# Editing a minibinder against a DUF4439 protein

The target is a DUF4439 domain-containing protein from Micrococcales.

Target sequence: MHLPRYLAMLVDTERALADAYVAMSAGHRADADVTFTCASFARQATAHAAELAATVEDRYPSTGDGPDRLRPAPFTTTRTGAVGLLRDLAELHQLAVFAETTWELVEQVGYGLRDRELIAIASRRSTGLGVQVAWMRTRMKAEAAQALLVAT

Starting binder: SAKEEYLRLKREVERFFFYSNAFFERFKAGSEDIEELKRDLGEGAKELERKMEKAKERYEKEKR

This is the structural model for those sequences.
């Protein structure tokens, strides 16, 4: 059964997402809407990682697999300027979509297991990530003309 | 200068509300996730406006 390792990967993904949101909040301080929105999203990702980690430890313990080869690429630094913001939002969007999709898969597995708690956690988090993905897409669209036509 | 700091913060407040309102206009109200974000951004707005008002007071004091 690969489920426990996949759930452990999802915990790591939420932690990576939380770290990426913190980096965005710290790195794009000239864009206060980005700063505060990403601070809010970081708190959500941290809380959901902790909730999933507790569920995994209790109900789906893994063998302590060391390799993170399923883990998405780390979000390490932020860029500058309008094009930099656009690029950072695009990378953040990719990580958030990966997390959202993974939670949707976990929800399907929950139905197969008849695990009501897992279904509820996955459904709530995938819905919340859908909002975050929509925010990133909207903000990228709003930045596009400034970044691609006006900025030098 | 105090004037430049005030005008910078004023533009930042204006951009904050512009982008935040543009997003919320695309989402229907009532989702717990949307309402939580609105609350968090509301606290951020209060802090940002506080900084702008402080800069405004410094500018008006220096103008005298």
């Amino acid at each position: 059964m690969h489920l426990p390792r996949y759930l452990a990967m999802l915990v790591d993904t939420e932690r990576a997402l939380a770290d990426a949101y913190v980096a965005m909040s710290a790195g794009h301080r000239a864009d206060a809407d980005v700063t505060f929105t990403c601070a809010s999203f970081a708190r959500q990702a941290t809380a959901h990682a902790a909730e999933l980690a507790a569920t995994v430890e209790d109900r789906y313990p893994s063998t302590g697999d060391g390799p993170d080869r399923l883990r998405p690429a780390p979000f390490t630094t932020t860029r500058t300027g309008a094009v930099g913001l656009l690029r950072d939002l695009a990378e953040l969007h990719q990580l958030a979509v990966f997390a959202e999709t993974t939670w949707e898969l976990v929800e399907q597995v929950g139905y197969g297991l008849r695990d009501r708690e897992l279904i509820a956690i996955a459904s709530r988090r995938s819905t919340g990530l859908g909002v975050q993905v929509a925010w990133m897409r909207t903000r990228m669209k709003a930045e596009a003309a400034q970044a691609l036509l006006v900025a030098t | 200068s105090a004037k430049e700091e005030y005008l910078r913060l004023k533009r930042e407040v204006e951009r904050f509300f512009f982008y935040s309102n543009a997003f919320f206009e695309r989402f229907k109200a009532g989702s717990e996730d949307i309402e939580e974000l609105k609350r968090d951004l509301g606290e951020g707005a209060k802090e940002l406006e506080r900084k702008m008002e402080k800069a405004k007071e410094r500018y008006e004091k220096e103008k005298r």

All structures here are computer-generated, and every effect on binding is predicted from them rather than measured.

1. Problem: Binder Arg15 hydrogen-bonds to the target's Ala30 backbone and forms a salt bridge with its Asp31, while binder Asp33 rests on target Gly128 and Val131. If only improvements are worth keeping, does Arg15→Lys + Asp33→Gly qualify? Solution: It doesn't; predicted binding goes down. Lys15 keeps both polar links, but Gly33 loses touch with the target. Either lysine's shorter reach or glycine's flexibility could be responsible.

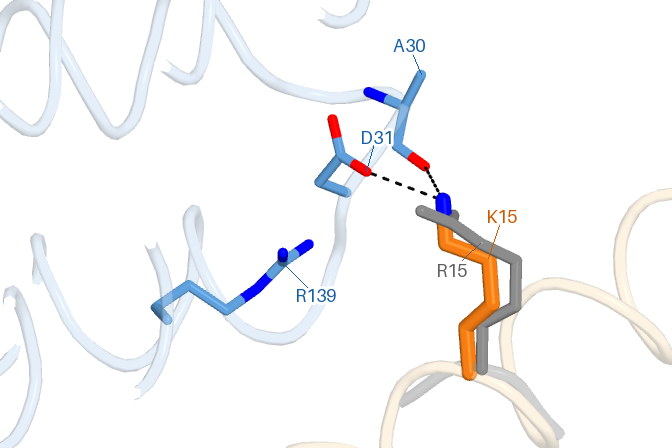
Arg15→Lys beside target Ala30, Asp31 and Arg139, with the old side chain gray, the new one orange and target residues blue. Only one of the repeated predictions is pictured each time, with dashes for its possible hydrogen bonds; the discussion ignores those that don't recur across predictions.

2. Problem: In the binder's first helix, Glu12 touches target Ala32, and Phe23 lies against target Ala134, Trp135 and Thr138. Is Glu12→Pro + Phe23→Leu worse than the working design? Solution: Yes, it is predicted to be far worse. The binder has no reliable placement, so its contacts cannot be read. Proline may disrupt the helix, and leucine may underfill the ring's space.

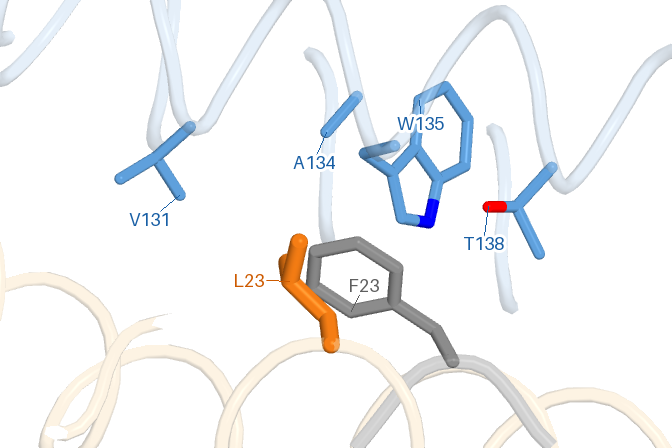
Phe23→Leu with target Ala134, Trp135 and Thr138.

3. Problem: Binder Ile34 meets target Val131, while the terminal Arg64 makes no lasting contact. If the working design acquires Ile34→Ser + Arg64→Ala, which way does binding move? Solution: Probably nowhere; the prediction stays about flat. Ser34 still reaches Val131 and Ala64 stays clear, suggesting that this contact does not require a large hydrophobic side chain.

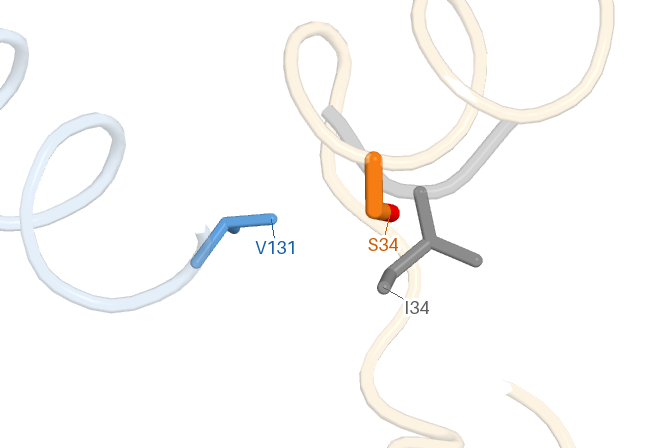
Ile34→Ser next to target Val131.

4. Problem: In the second helix, binder Asp33 sits on target Gly128 and Val131, and binder Gly44 grazes target Phe36. Does Asp33→Gly + Gly44→Ala loosen the hold? Solution: No, the modelled hold is much the same. Gly33 loses its contacts, while binder Ala44 and Leu48 settle against target Phe36 and binder Leu41 leaves target Thr37. This hints that Lys15 hurt the first design, unless Ala44 is compensating here.

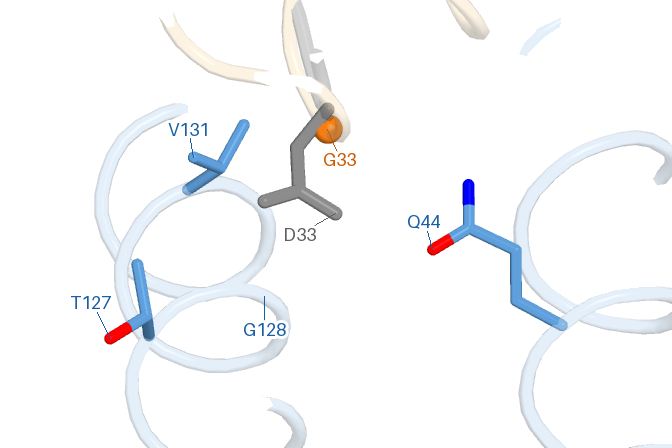
Asp33→Gly near target Gly128 and Val131.

5. Problem: Binder Ile34 contacts target Val131, and binder Leu37 nestles against target Thr37 and Phe41. Does Ile34→Leu + Leu37→Val count as an improvement? Solution: It doesn't; computed binding falls. Leu34 only brushes Val131, Val37 retains just Phe41, and binder Phe23 loses target Ala134 and Thr138. Valine may be too short here, though both edits could contribute.

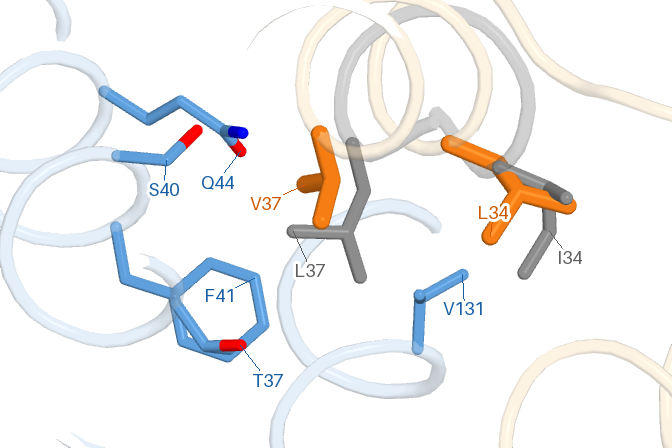
Leu37→Val and Ile34→Leu with target Thr37, Phe41 and Val131.

6. Problem: Binder Arg26 leans on target Thr138 near the similarly charged Lys141, and binder Glu36 skims target Gln44. Is Arg26→Lys + Glu36→Asp a worse binder? Solution: No, it is predicted to be about equivalent. Both shorter side chains give up those contacts, and Lys26 stays near Lys141. The lost contacts probably contribute little.

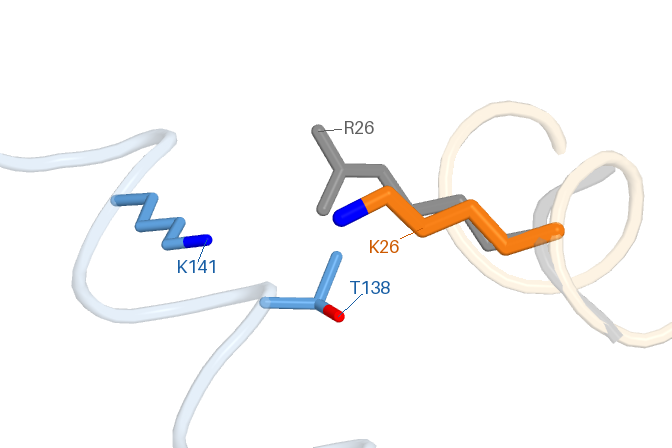
Arg26→Lys beside target Thr138 and Lys141.

7. Problem: Binder Ser20 lightly touches target Asp33, and Phe27, in the binder's loop, rests on target Ala134. Where would Ser20→Thr + Phe27→Tyr take binding? Solution: Upward, according to the prediction, and this becomes the working design. Thr20 remains a glancing contact, while Tyr27 covers target Val131 as well as Ala134. Broader coverage of that nonpolar patch is a plausible reason, but neither edit is tested alone.

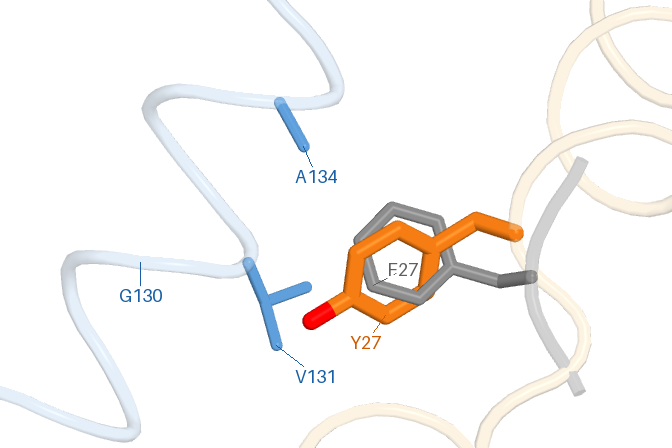
Phe27→Tyr with target Gly130, Val131 and Ala134.

8. Problem: Binder Asp33 now touches target Gly128, while binder Met52 has no stable partner on the target. Does Asp33→Ala + Met52→Leu weaken the grip? Solution: No, the predicted grip is essentially unaffected. Ala33 grazes target Gly128 and Val131, Leu52 stays out of contact, and binder Glu47 and Leu48 pick up target Phe36. Again, the aspartate looks replaceable.

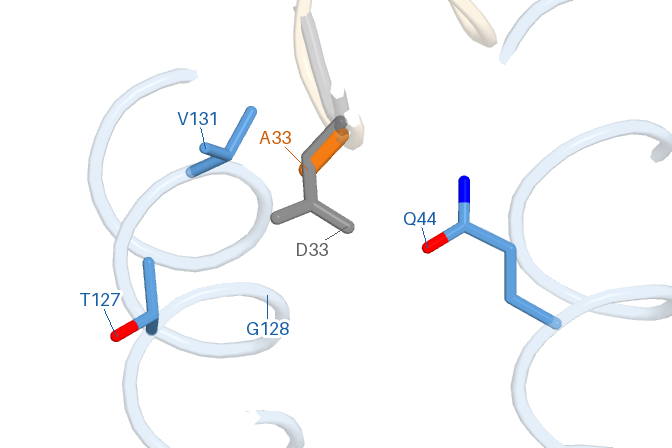
Asp33→Ala near target Gly128 and Val131.

9. Problem: Binder Tyr19 spans target Asp33, Arg139 and Ala142. Binder Asp40 hydrogen-bonds to target Ser40 and forms a salt bridge with target Arg43. Does Tyr19→Lys + Asp40→Ser make the cut as an improvement? Solution: It doesn't; predicted binding drops sharply. Lys19 loses Ala142 and puts a positive charge beside Arg139. The new serine keeps only a hydrogen bond to Arg43. Repulsion, reduced packing and the missing salt bridge may all matter.

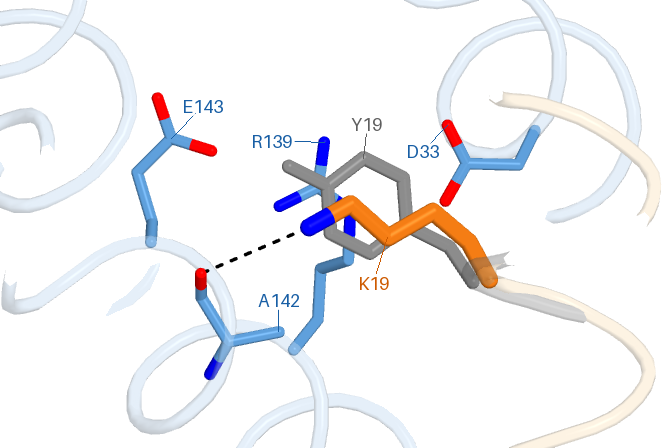
Tyr19→Lys among target Asp33, Arg139, Ala142 and Glu143.

10. Problem: Binder Glu12 touches target Ala32, and binder Arg15 links to target Ala30 and Asp31. Does Glu12→Phe + Arg15→Leu bind worse than the working design? Solution: Yes, it is computed to be worse. Phe12 reaches both Ala30 and Ala32, but Leu15 disengages. Leucine's side chain can form neither a hydrogen bond nor a salt bridge, which likely outweighs any added packing.

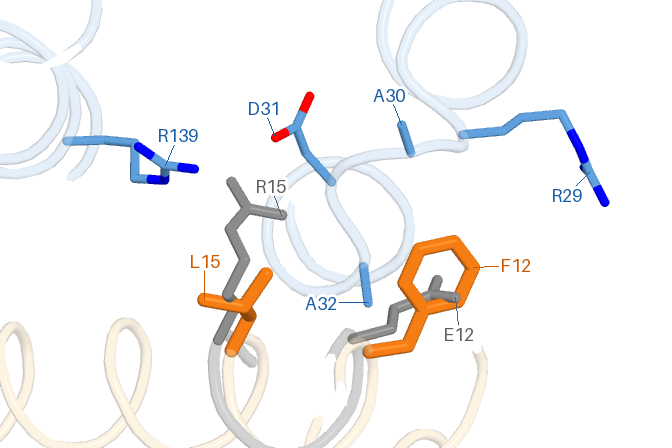
Glu12→Phe and Arg15→Leu beside target Ala30, Asp31 and Ala32.

11. Problem: Binder Phe16 covers target Ala32, Asp33 and Phe36, and binder Glu36 lies against target Gln44. With Phe16→Thr + Glu36→Leu, which way does binding go? Solution: Downward, most likely. Leu36 keeps the Gln44 contact, whereas Thr16 reaches only target Asp33. Losing the ring's nonpolar contacts is the likelier cost.

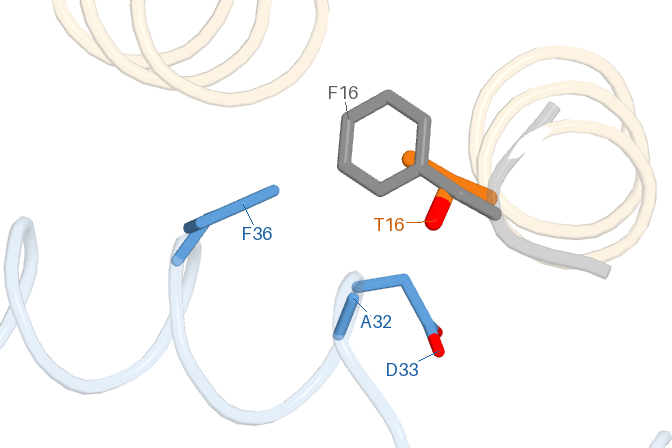
Phe16→Thr with target Ala32, Asp33 and Phe36.

12. Problem: Binder Leu37 fits against target Thr37 and Phe41, and binder Gly44 just reaches target Phe36. Does Leu37→Phe + Gly44→Leu reduce the hold? Solution: Yes, the predicted hold is greatly reduced. No dependable bound arrangement emerges. Both edits add bulk to the same helix face, so crowding is a reasonable guess.

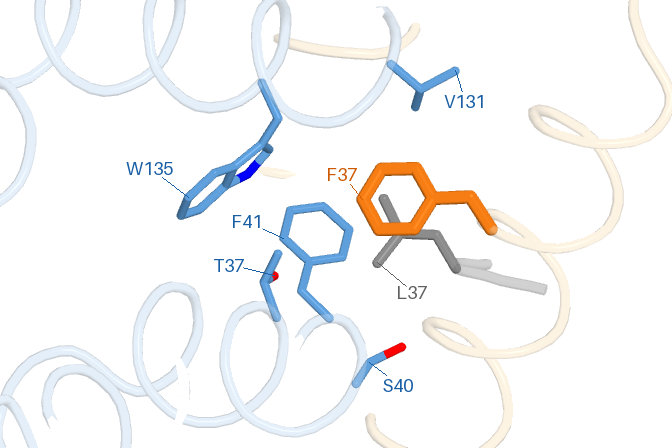
Leu37→Phe near target Thr37, Phe41 and Trp135.

13. Problem: Binder Tyr19 lies across target Asp33, Arg139 and Ala142, and binder Leu37 meets target Thr37 and Phe41. Does Tyr19→Asp + Leu37→Val qualify as a gain? Solution: It doesn't; modelled binding falls steeply. Asp19 makes no steady contact and Val37 keeps only Phe41. Binder Phe24 gains target Thr37, Phe41 and Trp135, while binder Tyr27 loses target Ala134. Designs with either charge at position 19 fare badly, suggesting that the ring matters, though each carries a second edit.

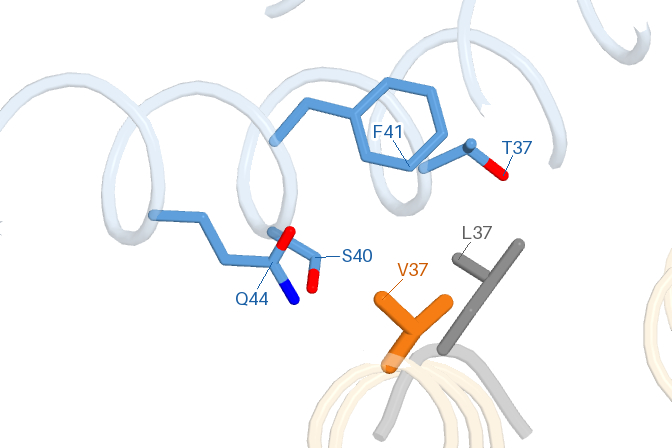
Leu37→Val with target Thr37, Ser40 and Phe41.

14. Problem: Binder Glu12 sits against target Ala32, and binder Ile34 against target Val131. Is Glu12→Leu + Ile34→Tyr worse than the working design? Solution: No, it is predicted to be better, and it becomes the working design. Leu12 shifts to target Ala30, and Tyr34 keeps Val131. Binder Asp33 gains a backbone hydrogen bond with target Gln44 and a salt bridge to target Arg125. A nonpolar partner for Ala30 or a reseated second helix could explain the gain.

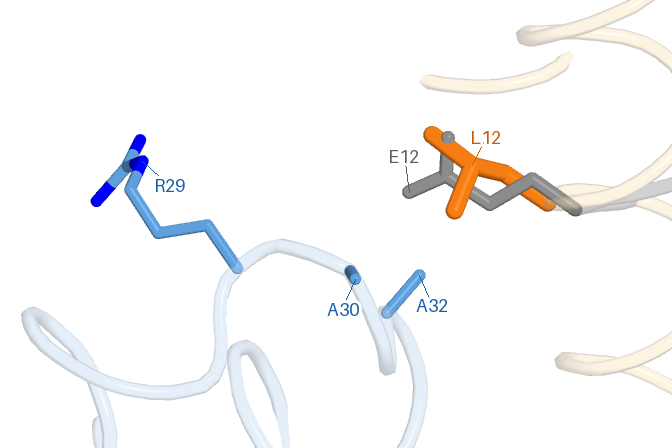
Glu12→Leu beside target Arg29, Ala30 and Ala32.

15. Problem: Binder Asp33 now engages target Gln44, His48, Arg125 and Gly128, and binder Glu36 also touches target Gln44. If Asp33→Ser + Glu36→Thr is added, where does binding head? Solution: Probably nowhere; the prediction is about level. Ser33 keeps only Gly128, and Thr36 stays on Gln44. Aspartate's hydrogen bonds and salt bridge apparently add little, so they are a doubtful explanation for the previous gain.

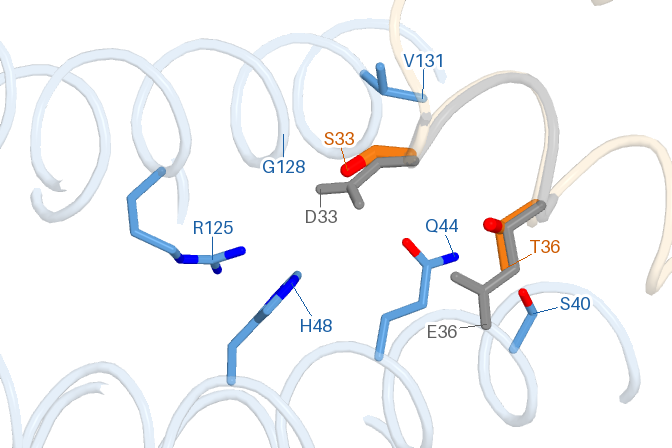
Asp33→Ser and Glu36→Thr near target Gln44, His48, Arg125 and Gly128.

16. Problem: Binder Leu12 touches target Ala30, and binder Tyr27 covers target Val131 and Ala134. Does Leu12→Met + Tyr27→His weaken the hold? Solution: No, the computed hold hardly changes, so the working design stays. Met12 keeps Ala30, His27 trades its packing for a hydrogen bond to target Thr138, and binder Leu48 gains target Ala32. The new interactions may offset the lost ones.

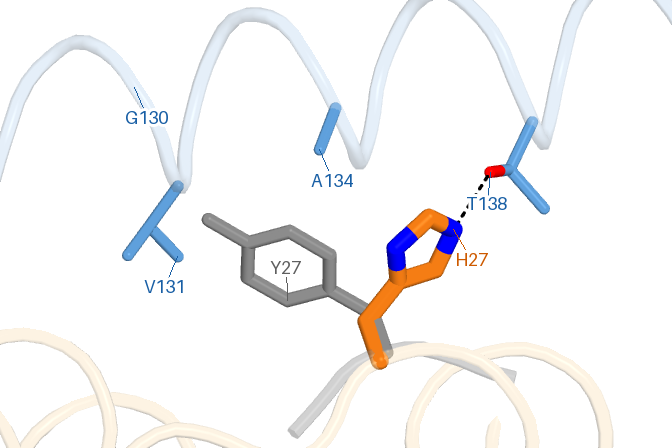
Tyr27→His with target Val131, Ala134 and Thr138.

The best overall is design 14, carrying Glu12→Leu + Ser20→Thr + Phe27→Tyr + Ile34→Tyr. It has a confidently modelled interface and is predicted to bind far better than the start.

Final binder: SAKEEYLRLKRLVERFFFYTNAFFERYKAGSEDYEELKRDLGEGAKELERKMEKAKERYEKEKR

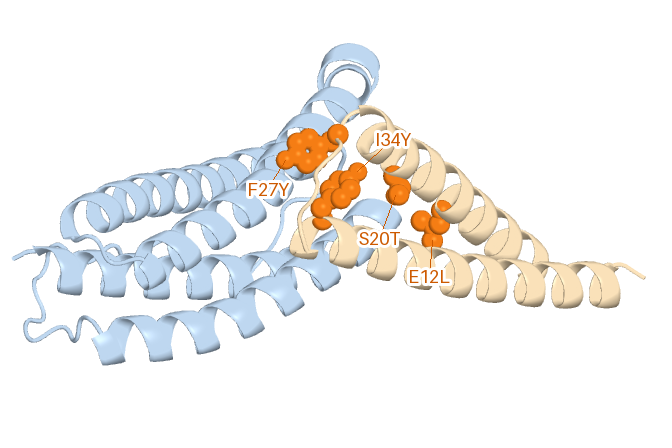
The final complex, with the target pale blue, the binder pale orange and side chains that differ from the start as orange spheres.

What does this target want? Because the edits come in pairs, each preference is an inference. The predictions favor aromatic rings along the binder's first helix: Phe16 against target Ala32 and Phe36, Tyr19 across target Arg139 and Ala142, and Phe23 against target Trp135. They also favor keeping binder Arg15 paired with target Asp31, binder Asp40 paired with target Arg43, and a medium-sized leucine at binder position 37 against target Thr37 and Phe41.

Around that core, the predictions favor leucine or methionine at binder position 12, tyrosine or histidine at 27 alongside Thr20, and tyrosine at 34. Binder positions 26, 33, 36, 52 and 64 appear more forgiving. They argue against proline in the first helix, charge at position 19, shrinking the core side chains, and adding bulk at 37 and 44 together.